# Side-chain replacements in a minibinder against a GntR C-terminal domain-containing protein

The starting design was a 68-residue minibinder that laid two helices against a largely helical face of its target, a bacterial GntR C-terminal domain-containing protein. All structures and effects below are computed predictions, plausible but untested by experiment.

Target sequence: MELAKSKIVEVYPQSGSVVAPIDYALIEEAWFVRSVLETAVVELACDTVTPEGLEELEHNVKLQEFYREDKDLEKLLELDNEFHQTLFRIAGKQQAYELMRSMMVHFDRVRHMSLNAVSNLKLVEDHRGIFEAVKARDGKLAKQKMERHLERYRVDEEAIRRRYPEYFRDET

Starting binder: MSSSSSSSSSSSFDRLIEKVKEYVEEYEVKLDYAERRGDPSPEKDKRFVDRIGRRIIRLFEEVREEEQ

In silico complex, binder last:
């Protein structure tokens, strides 16, 4: 555990108290780490989900559907984080969730940037679809839906630099 | 003696590692197909597989061994 965390921290620079420039490579690495772990976890969650877990997931999705109209990005980010974390808990893999976070020094900042770059409507629809696949205990469908969902976070470098030029500084 | 019940606990990572390995292998197949089609270079994605995907597998295997 501690060995894994220290190796991951060395890969990602520490962000300070000021908004640091974003290295596009961090966005891609976060996307890949999430894709590897979350597709595995959601498939396992289909085997282990309880009625209580389904209620938690559905409640979260209903709140996302409500707040997407309000355009409260901070609330939507909170609900998005809770949705994905709940899947790890349902699968009995909370330790894997903590490992995932330790592998990504800028995890919350990269997620926040990615969420702002993609359509909230499509992201909320994805979460509904993932929930329905878990409710049906269809592990293959849940994996496919999670994979497509996370692909939206793989934002094209040129497009994101155009939309958010203030986040990308030329260091060289 | 509490370690004897860990056999059911240690298996909690076995299924996760198995699914992670499946994902990495499937991703490698997608990269090979894209390369054969002549799509724009997937070298950056191959680095992700080598650097991050295999590292995830190794780290979880190490955690599994420490729990045993």
């Amino acid at each position: 555990m501690e060995l894994a965390k220290s190796k991951i921290v060395e890969v990602y620079p520490q962000s300070g108290s000021v908004v640091a420039p974003i290295d596009y490579a961090l966005i891609e690495e976060a996307w890949f780490v999430r894709s590897v772990l979350e597709t595995a976890v959601v498939e396992l969650a289909c085997d282990t989900v309880t009625p209580e877990g389904l209620e938690e997931l559905e409640h979260n999705v209903k709140l996302q559907e409500f707040y997407r109209e309000d355009k409260d990005l901070e609330k939507l980010l909170e609900l998005d984080n809770e949705f994905h974390q709940t899947l790890f808990r349902i699968a009995g893999k909370q330790q894997a969730y903590e490992l995932m976070r330790s592998m990504m020094v800028h995890f919350d900042r990269v997620r926040h940037m990615s969420l702002n770059a993609v359509s909230n409507l499509k992201l909320v629809e994805d979460h509904r679809g993932i929930f329905e696949a878990v409710k049906a205990r269809d592990g293959k469908l849940a994996k496919q839906k999670m994979e497509r969902h996370l692909e939206r976070y793989r934002v094209d470098e040129e497009a994101i630099r155009r939309r958010y030029p203030e986040y990308f500084r030329d260091e060289t | 003696m509490s370690s004897s019940s860990s056999s059911s606990s240690s298996s909690s990572f076995d299924r996760l590692i198995e699914k992670v390995k499946e994902y990495v292998e499937e991703y490698e197949v997608k990269l090979d197909y894209a390369e054969r089609r002549g799509d724009p270079s997937p070298e950056k994605d191959k680095r992700f597989v080598d650097r991050i995907g295999r590292r995830i597998i190794r780290l979880f295997e190490e955690v599994r061994e420490e729990e045993q």

On the binder's first helix, Leu16, Val20, Tyr23 and Tyr27 followed the target surface from Leu44 to Trp31. On its second, Phe48, Ile52, Ile56 and Phe60 covered a strip including target Phe32, Leu37 and Leu99. Salt bridges flanked these contacts. Each variant was made from the template, the best binder so far.

## Variant 1

In p.Leu16Ala/p.Val49Thr/p.Phe60Pro, the original leucine touched target Leu44 and Lys93, the valine grazed Phe32, and the phenylalanine covered Leu37, Ala96 and Leu99. The variant ranked far worse and was dropped. It had no reliable pose; lost packing and a helix-breaking proline were both plausible causes.

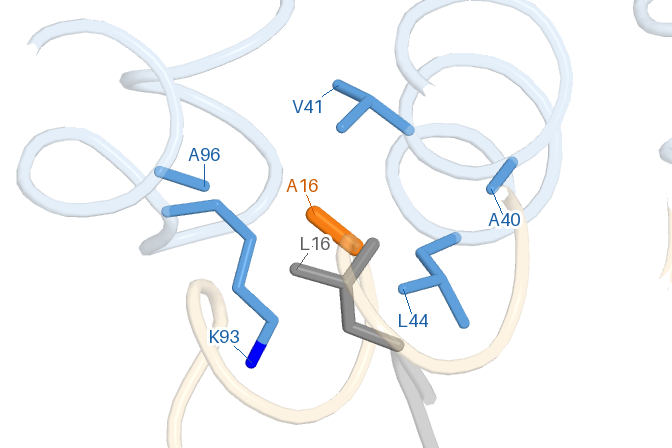
Binder p.Leu16Ala overlaid on the template pose, with the old side chain gray, the new orange, and target residues including Leu44 and Lys93 blue. Each close-up shows one of several predicted models, with close polar atoms joined by dashes; the text counts only contacts that most of the models share.

## Variant 2

The combination p.Leu16Ala/p.Tyr23Val/p.Val49Phe altered the same leucine and valine, plus a tyrosine lying against target Ser35, Val36, Thr39 and Glu147. Predicted affinity fell sharply, and the template stayed. The binder could not be placed with confidence, perhaps because its first helix had lost too much contact surface.

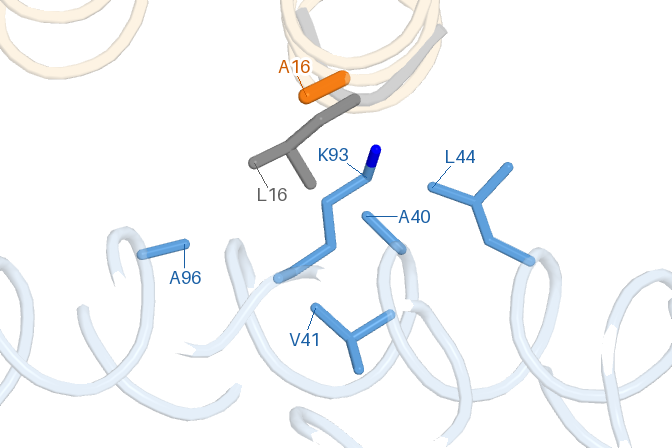
Binder p.Leu16Ala overlaid on the template pose near target Ala40, Leu44 and Lys93.

## Variant 3

With p.Tyr23His/p.Val49Leu/p.Ile56Tyr, that tyrosine and valine changed alongside an isoleucine nestled among target Val33, Val36, Leu37 and Met103. The predicted loss was large, and nothing was kept. No dependable pose emerged. A bulky, hydroxyl-bearing ring may have fitted the isoleucine's nonpolar site poorly.

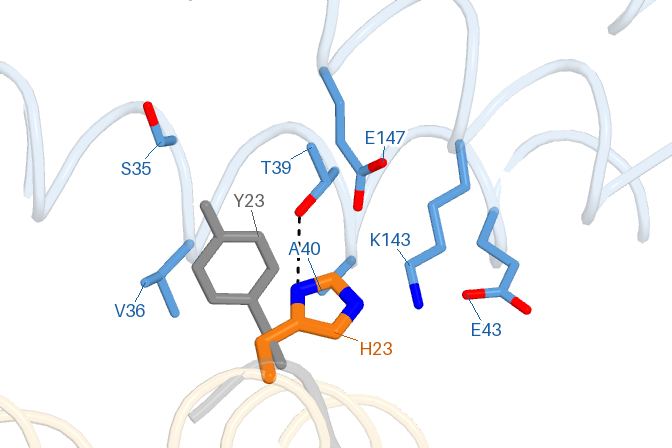
Binder p.Tyr23His beside target Ser35, Val36, Thr39 and Glu147.

## Variant 4

The single replacement p.Phe13Trp enlarged a first-helix ring that only brushed target Lys93 and Gln95. It ranked better and became the template. The tryptophan rested on target Gln95 and Ala96, probably because its larger ring reached further. Elsewhere, binder Val63 gained contact with target Leu99, while binder Arg51 lost its salt bridge to target Glu29.

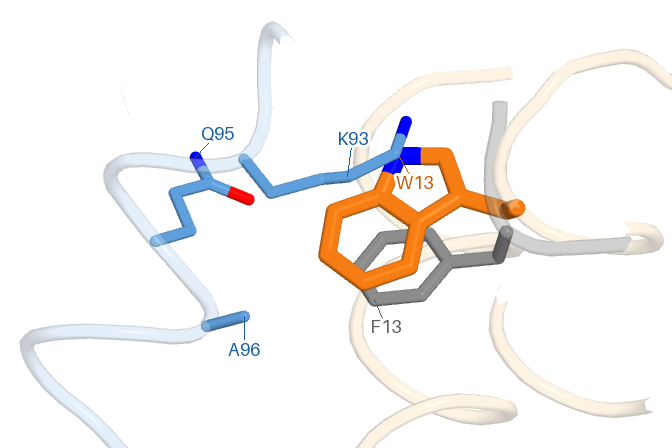
Binder p.Phe13Trp beside target Lys93, Gln95 and Ala96.

## Variant 5

Next, p.Leu16Gln/p.Lys44Pro/p.Val63Leu changed the leucine on target Leu44 and Lys93, a lysine paired with target Glu28, and a valine on target Gln95 and Leu99. It ranked far worse and was set aside. Its placement was uncertain; a polar amide at a nonpolar contact or a proline in the second helix could have contributed.

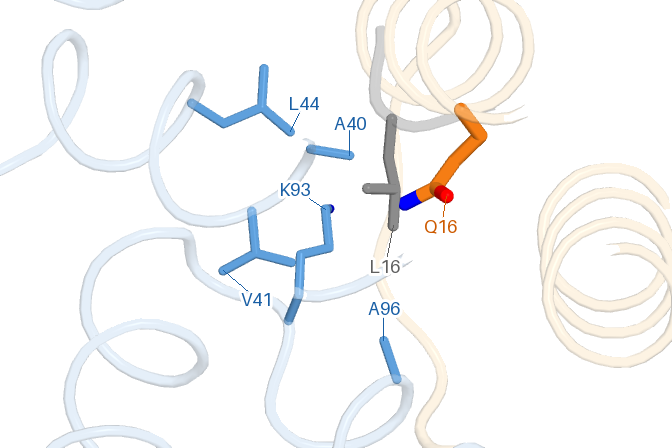
Binder p.Leu16Gln overlaid on the template pose near target Leu44 and Lys93.

## Variant 6

Before p.Tyr23Ile/p.Tyr27Glu/p.Val63Asn, the first tyrosine lay around target Val36, the second touched target Trp31 and Phe32 and hydrogen-bonded to Arg154, and the valine met target Gln95 and Leu99. A steep fall in predicted affinity left the template in place. No convincing pose remained, possibly for lack of the aromatic packing.

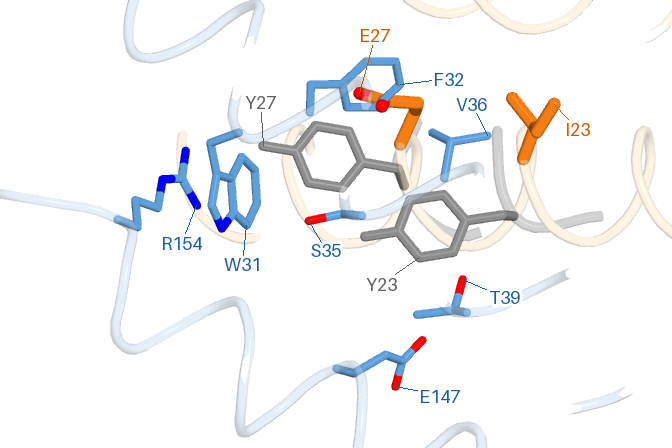
Binder p.Tyr23Ile/p.Tyr27Glu overlaid on the template pose near target Trp31, Phe32, Val36 and Glu147.

## Variant 7

The set p.Arg15Tyr/p.Glu26Gly/p.Val63Ile replaced an arginine touching target Leu44 and paired with Asp47, a glutamate paired with target Lys143 but close to Glu147, and the same valine. It ranked far worse and was discarded. The binding geometry was unresolved. Removing salt bridges while adding a helix-loosening glycine may have been costly.

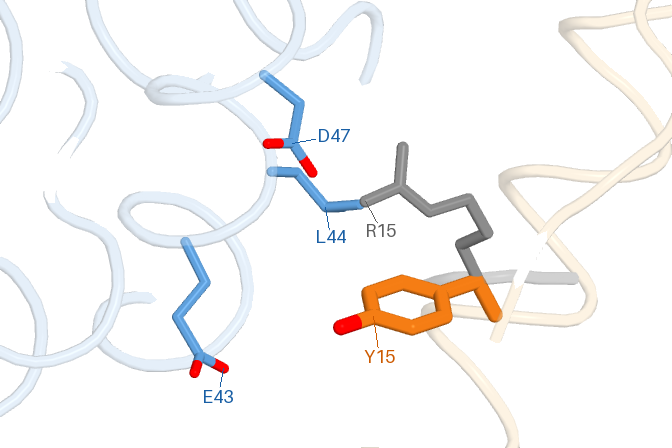
Binder p.Arg15Tyr beside target Glu43, Leu44 and Asp47.

## Variant 8

In p.Val20Gly/p.Val24Phe/p.Lys44Arg, the first valine had touched target Val36, the second had no steady partner, and the lysine had paired with target Glu28. Predicted affinity dropped steeply, so the template stood. There was no trustworthy pose; glycine's flexibility or crowding by phenylalanine might explain this.

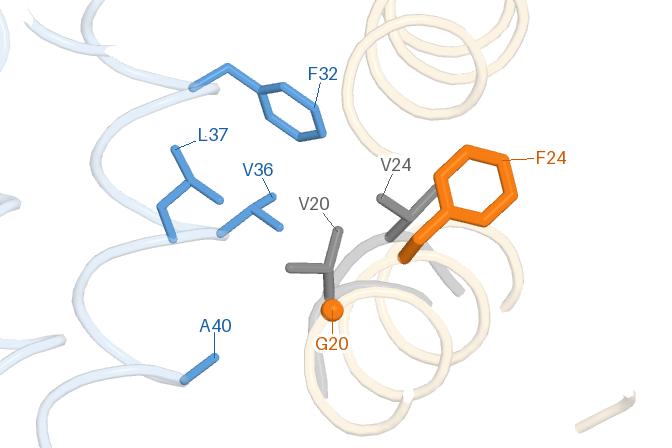
Binder p.Val20Gly/p.Val24Phe near target Phe32, Val36, Leu37 and Ala40.

## Variant 9

On its own, p.Leu16Tyr replaced the leucine against target Leu44 and Lys93. The result was a large predicted loss, and leucine was retained. This change alone left the binder without a reliable pose, suggesting a site that suits a medium aliphatic side chain better than a long, rigid ring.

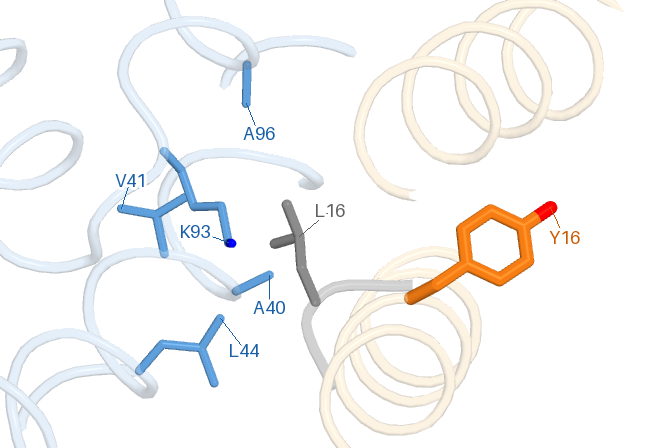
Binder p.Leu16Tyr overlaid on the template pose near target Val41, Leu44 and Lys93.

## Variant 10

The replacements p.Arg15Lys/p.Val20Ala/p.Phe48Met affected the arginine at target Leu44 and Asp47, the valine on target Val36, and a phenylalanine then resting on target Glu29. Predicted affinity rose, and all three entered the template.

The lysine kept target Leu44 without the salt bridge, and the alanine only skimmed target Val36 and Ala40. The methionine spread across target Glu28, Glu29 and Phe32, perhaps helped by its flexibility, though its contribution was not isolated. Binder Tyr23 gained a hydrogen bond to target Glu147 and binder Val24 reached target Val36, while binder Asp45 approached the like-charged target Glu28.

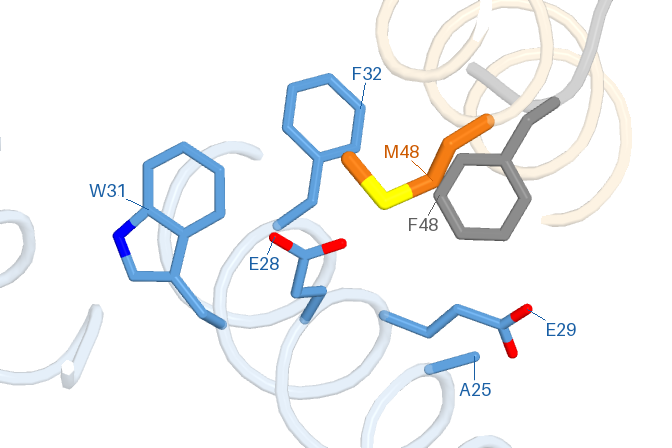
Binder p.Phe48Met beside target Glu28, Glu29 and Phe32.

## Variant 11

In p.Ser9Gln/p.Ser12Glu/p.Tyr23Asp, the serines had respectively grazed and hydrogen-bonded to target Lys93, and the tyrosine had covered target Ser35, Val36, Thr39 and Glu147. The variant ranked far worse and was not kept.

The glutamine found no steady partner, and the glutamate paired with target Lys93. The aspartate touched target Val36, hydrogen-bonded to Thr39 and paired with Lys143, while binder Tyr27 lost its bond to target Arg154. The new salt bridges may not have compensated for the missing ring.

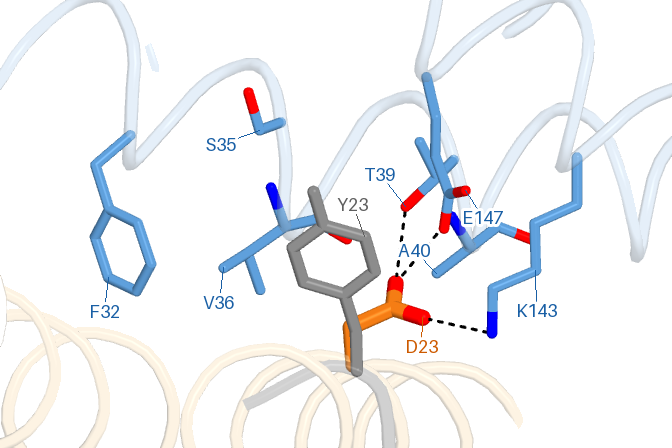
Binder p.Tyr23Asp beside target Val36, Thr39 and Lys143.

## Variant 12

The replacement p.Lys19Phe removed a lysine that lay on target Ala40 and Glu43 and formed a salt bridge with the latter. A predicted gain made this the template. The ring kept both neighbors and added target Leu44, so nonpolar burial probably outweighed the lost charge pair. Binder Lys15 now paired with target Asp47 and binder Leu16 reached target Val41, although binder Trp13 lost target Ala96 and binder Tyr23 lost its hydrogen bond.

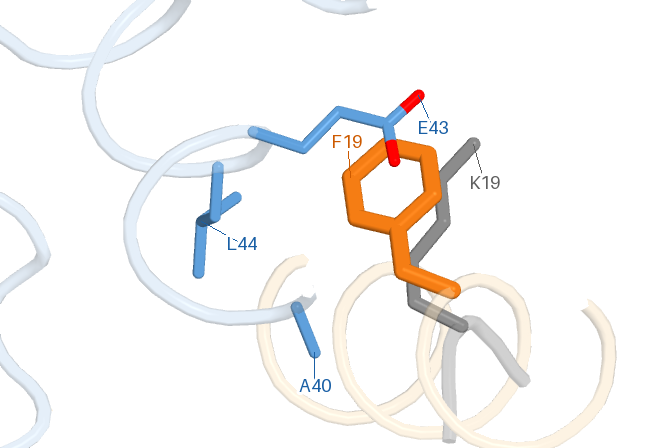
Binder p.Lys19Phe beside target Ala40, Glu43 and Leu44.

## Variant 13

On the second helix, p.Asp45Leu replaced an aspartate paired with target Arg154 but close to target Glu28. The ranking hardly moved, and the template was unchanged. Leucine leaned on target Glu28; relief of repulsion may have offset the lost salt bridge.

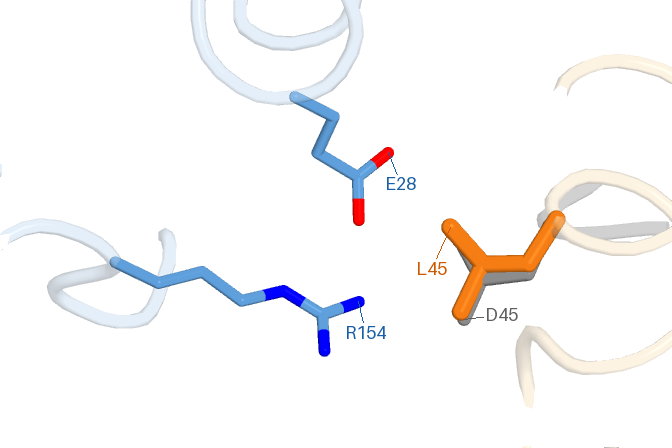
Binder p.Asp45Leu beside target Glu28 and Arg154.

## Variant 14

With p.Val49Ala/p.Phe60Leu/p.Glu66Gln, the outgoing residues were a valine on target Phe32, a phenylalanine on target Leu37, Ala96 and Leu99, and a glutamate without steady contact. This ranked better and was carried forward. The alanine still touched target Phe32, the leucine kept target Leu37 and Leu99, and binder Trp13 regained target Ala96. Smaller side chains may have eased the fit, but no single replacement could be credited.

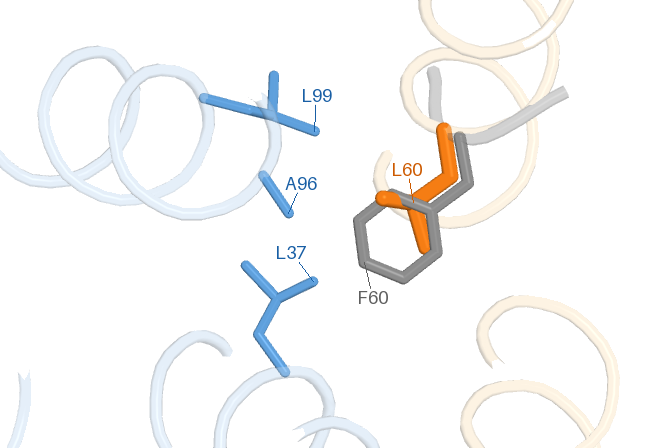
Binder p.Phe60Leu beside target Leu37, Ala96 and Leu99.

## Variant 15

The set p.Leu16Trp/p.Ala20Pro/p.Met48Gln changed the leucine among target Ala40, Val41, Leu44 and Lys93, the alanine skimming target Val36 and Ala40, and the methionine over target Glu28, Glu29 and Phe32. Predicted affinity fell heavily, and the template held. No credible pose was found; an oversized ring and a mid-helix proline were likely contributors.

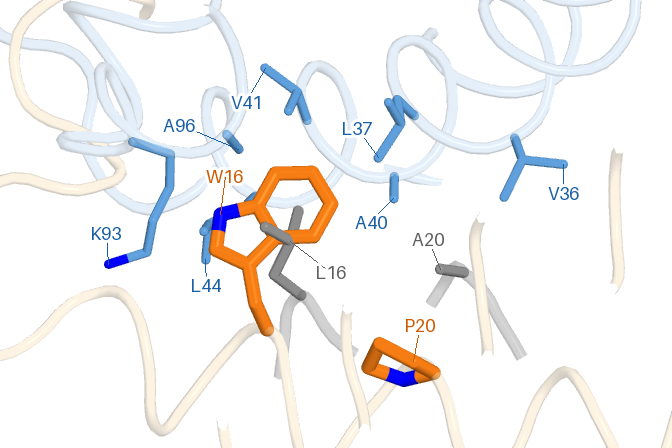
Binder p.Leu16Trp/p.Ala20Pro overlaid on the template pose near target Val36, Ala40 and Leu44.

## Variant 16

The replacement p.Ile52Val shortened a second-helix side chain against target Glu29 and Phe32. Predicted affinity was about level, and isoleucine stayed. Valine kept both contacts, suggesting the extra carbon mattered little, although binder Met48 lost touch with target Glu28.

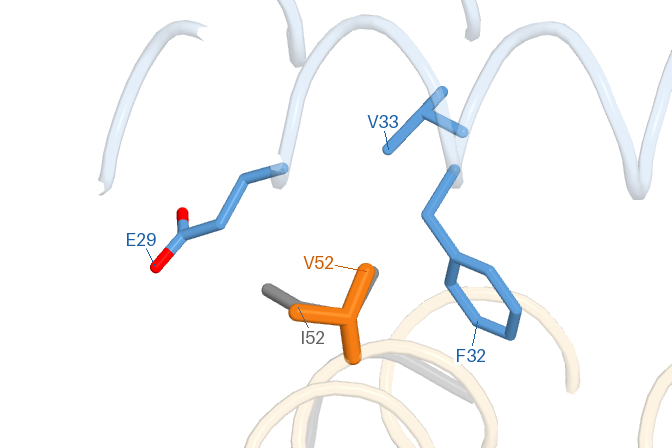
Binder p.Ile52Val beside target Glu29, Phe32 and Val33.

## Variant 17

With p.Glu62Gln, a second-helix glutamate lacking any steady target contact was neutralized. It ranked about the same and was not adopted. Glutamine likewise found no partner, which probably explained the indifference.

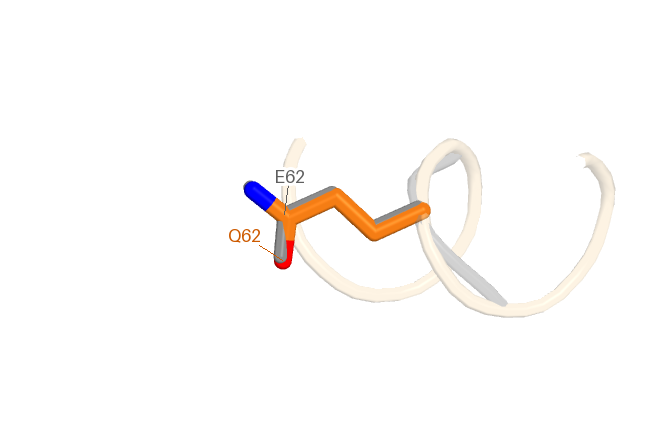
Binder p.Glu62Gln, with no target residue near enough to be drawn.

## The resulting design

The best design was variant 14: MSSSSSSSSSSSWDKLIEFAKEYVEEYEVKLDYAERRGDPSPEKDKRMADRIGRRIIRLLEEVREQEQ

It carried p.Phe13Trp/p.Arg15Lys/p.Lys19Phe/p.Val20Ala/p.Phe48Met/p.Val49Ala/p.Phe60Leu/p.Glu66Gln, ranked far better than the start, and had a confidently predicted interface.

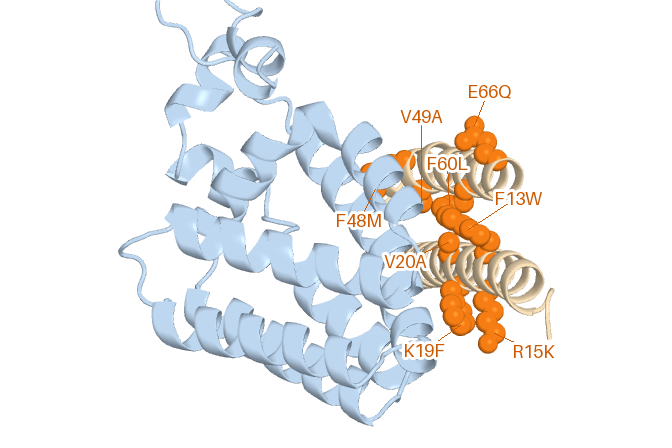
The whole final complex, with the target pale blue, the binder pale orange, and side chains differing from the start as orange spheres.

## What the target wants from a binder

The predictions favored well-fitted nonpolar packing from both binder helices. On the first, single replacements supported tryptophan at 13 against target Gln95 and Ala96, phenylalanine at 19 over target Ala40 and Leu44, and leucine rather than tyrosine at 16. Binder Tyr23 and Tyr27 also appeared worth keeping, although they were only changed in combinations.

On the second helix, the favored design placed Met48, Ile52, Ile56 and Leu60 along target Phe32, Leu37 and Leu99, with valine tolerated at 52. Alanine sufficed at binder positions 20 and 49. At the rim, a positive residue at 15 and a negative one at 26 complemented target Asp47 and Lys143.

The predictions disfavored every variant that replaced binder Leu16 or Tyr23, even when new salt bridges formed, and every combination that put proline or glycine into a helix.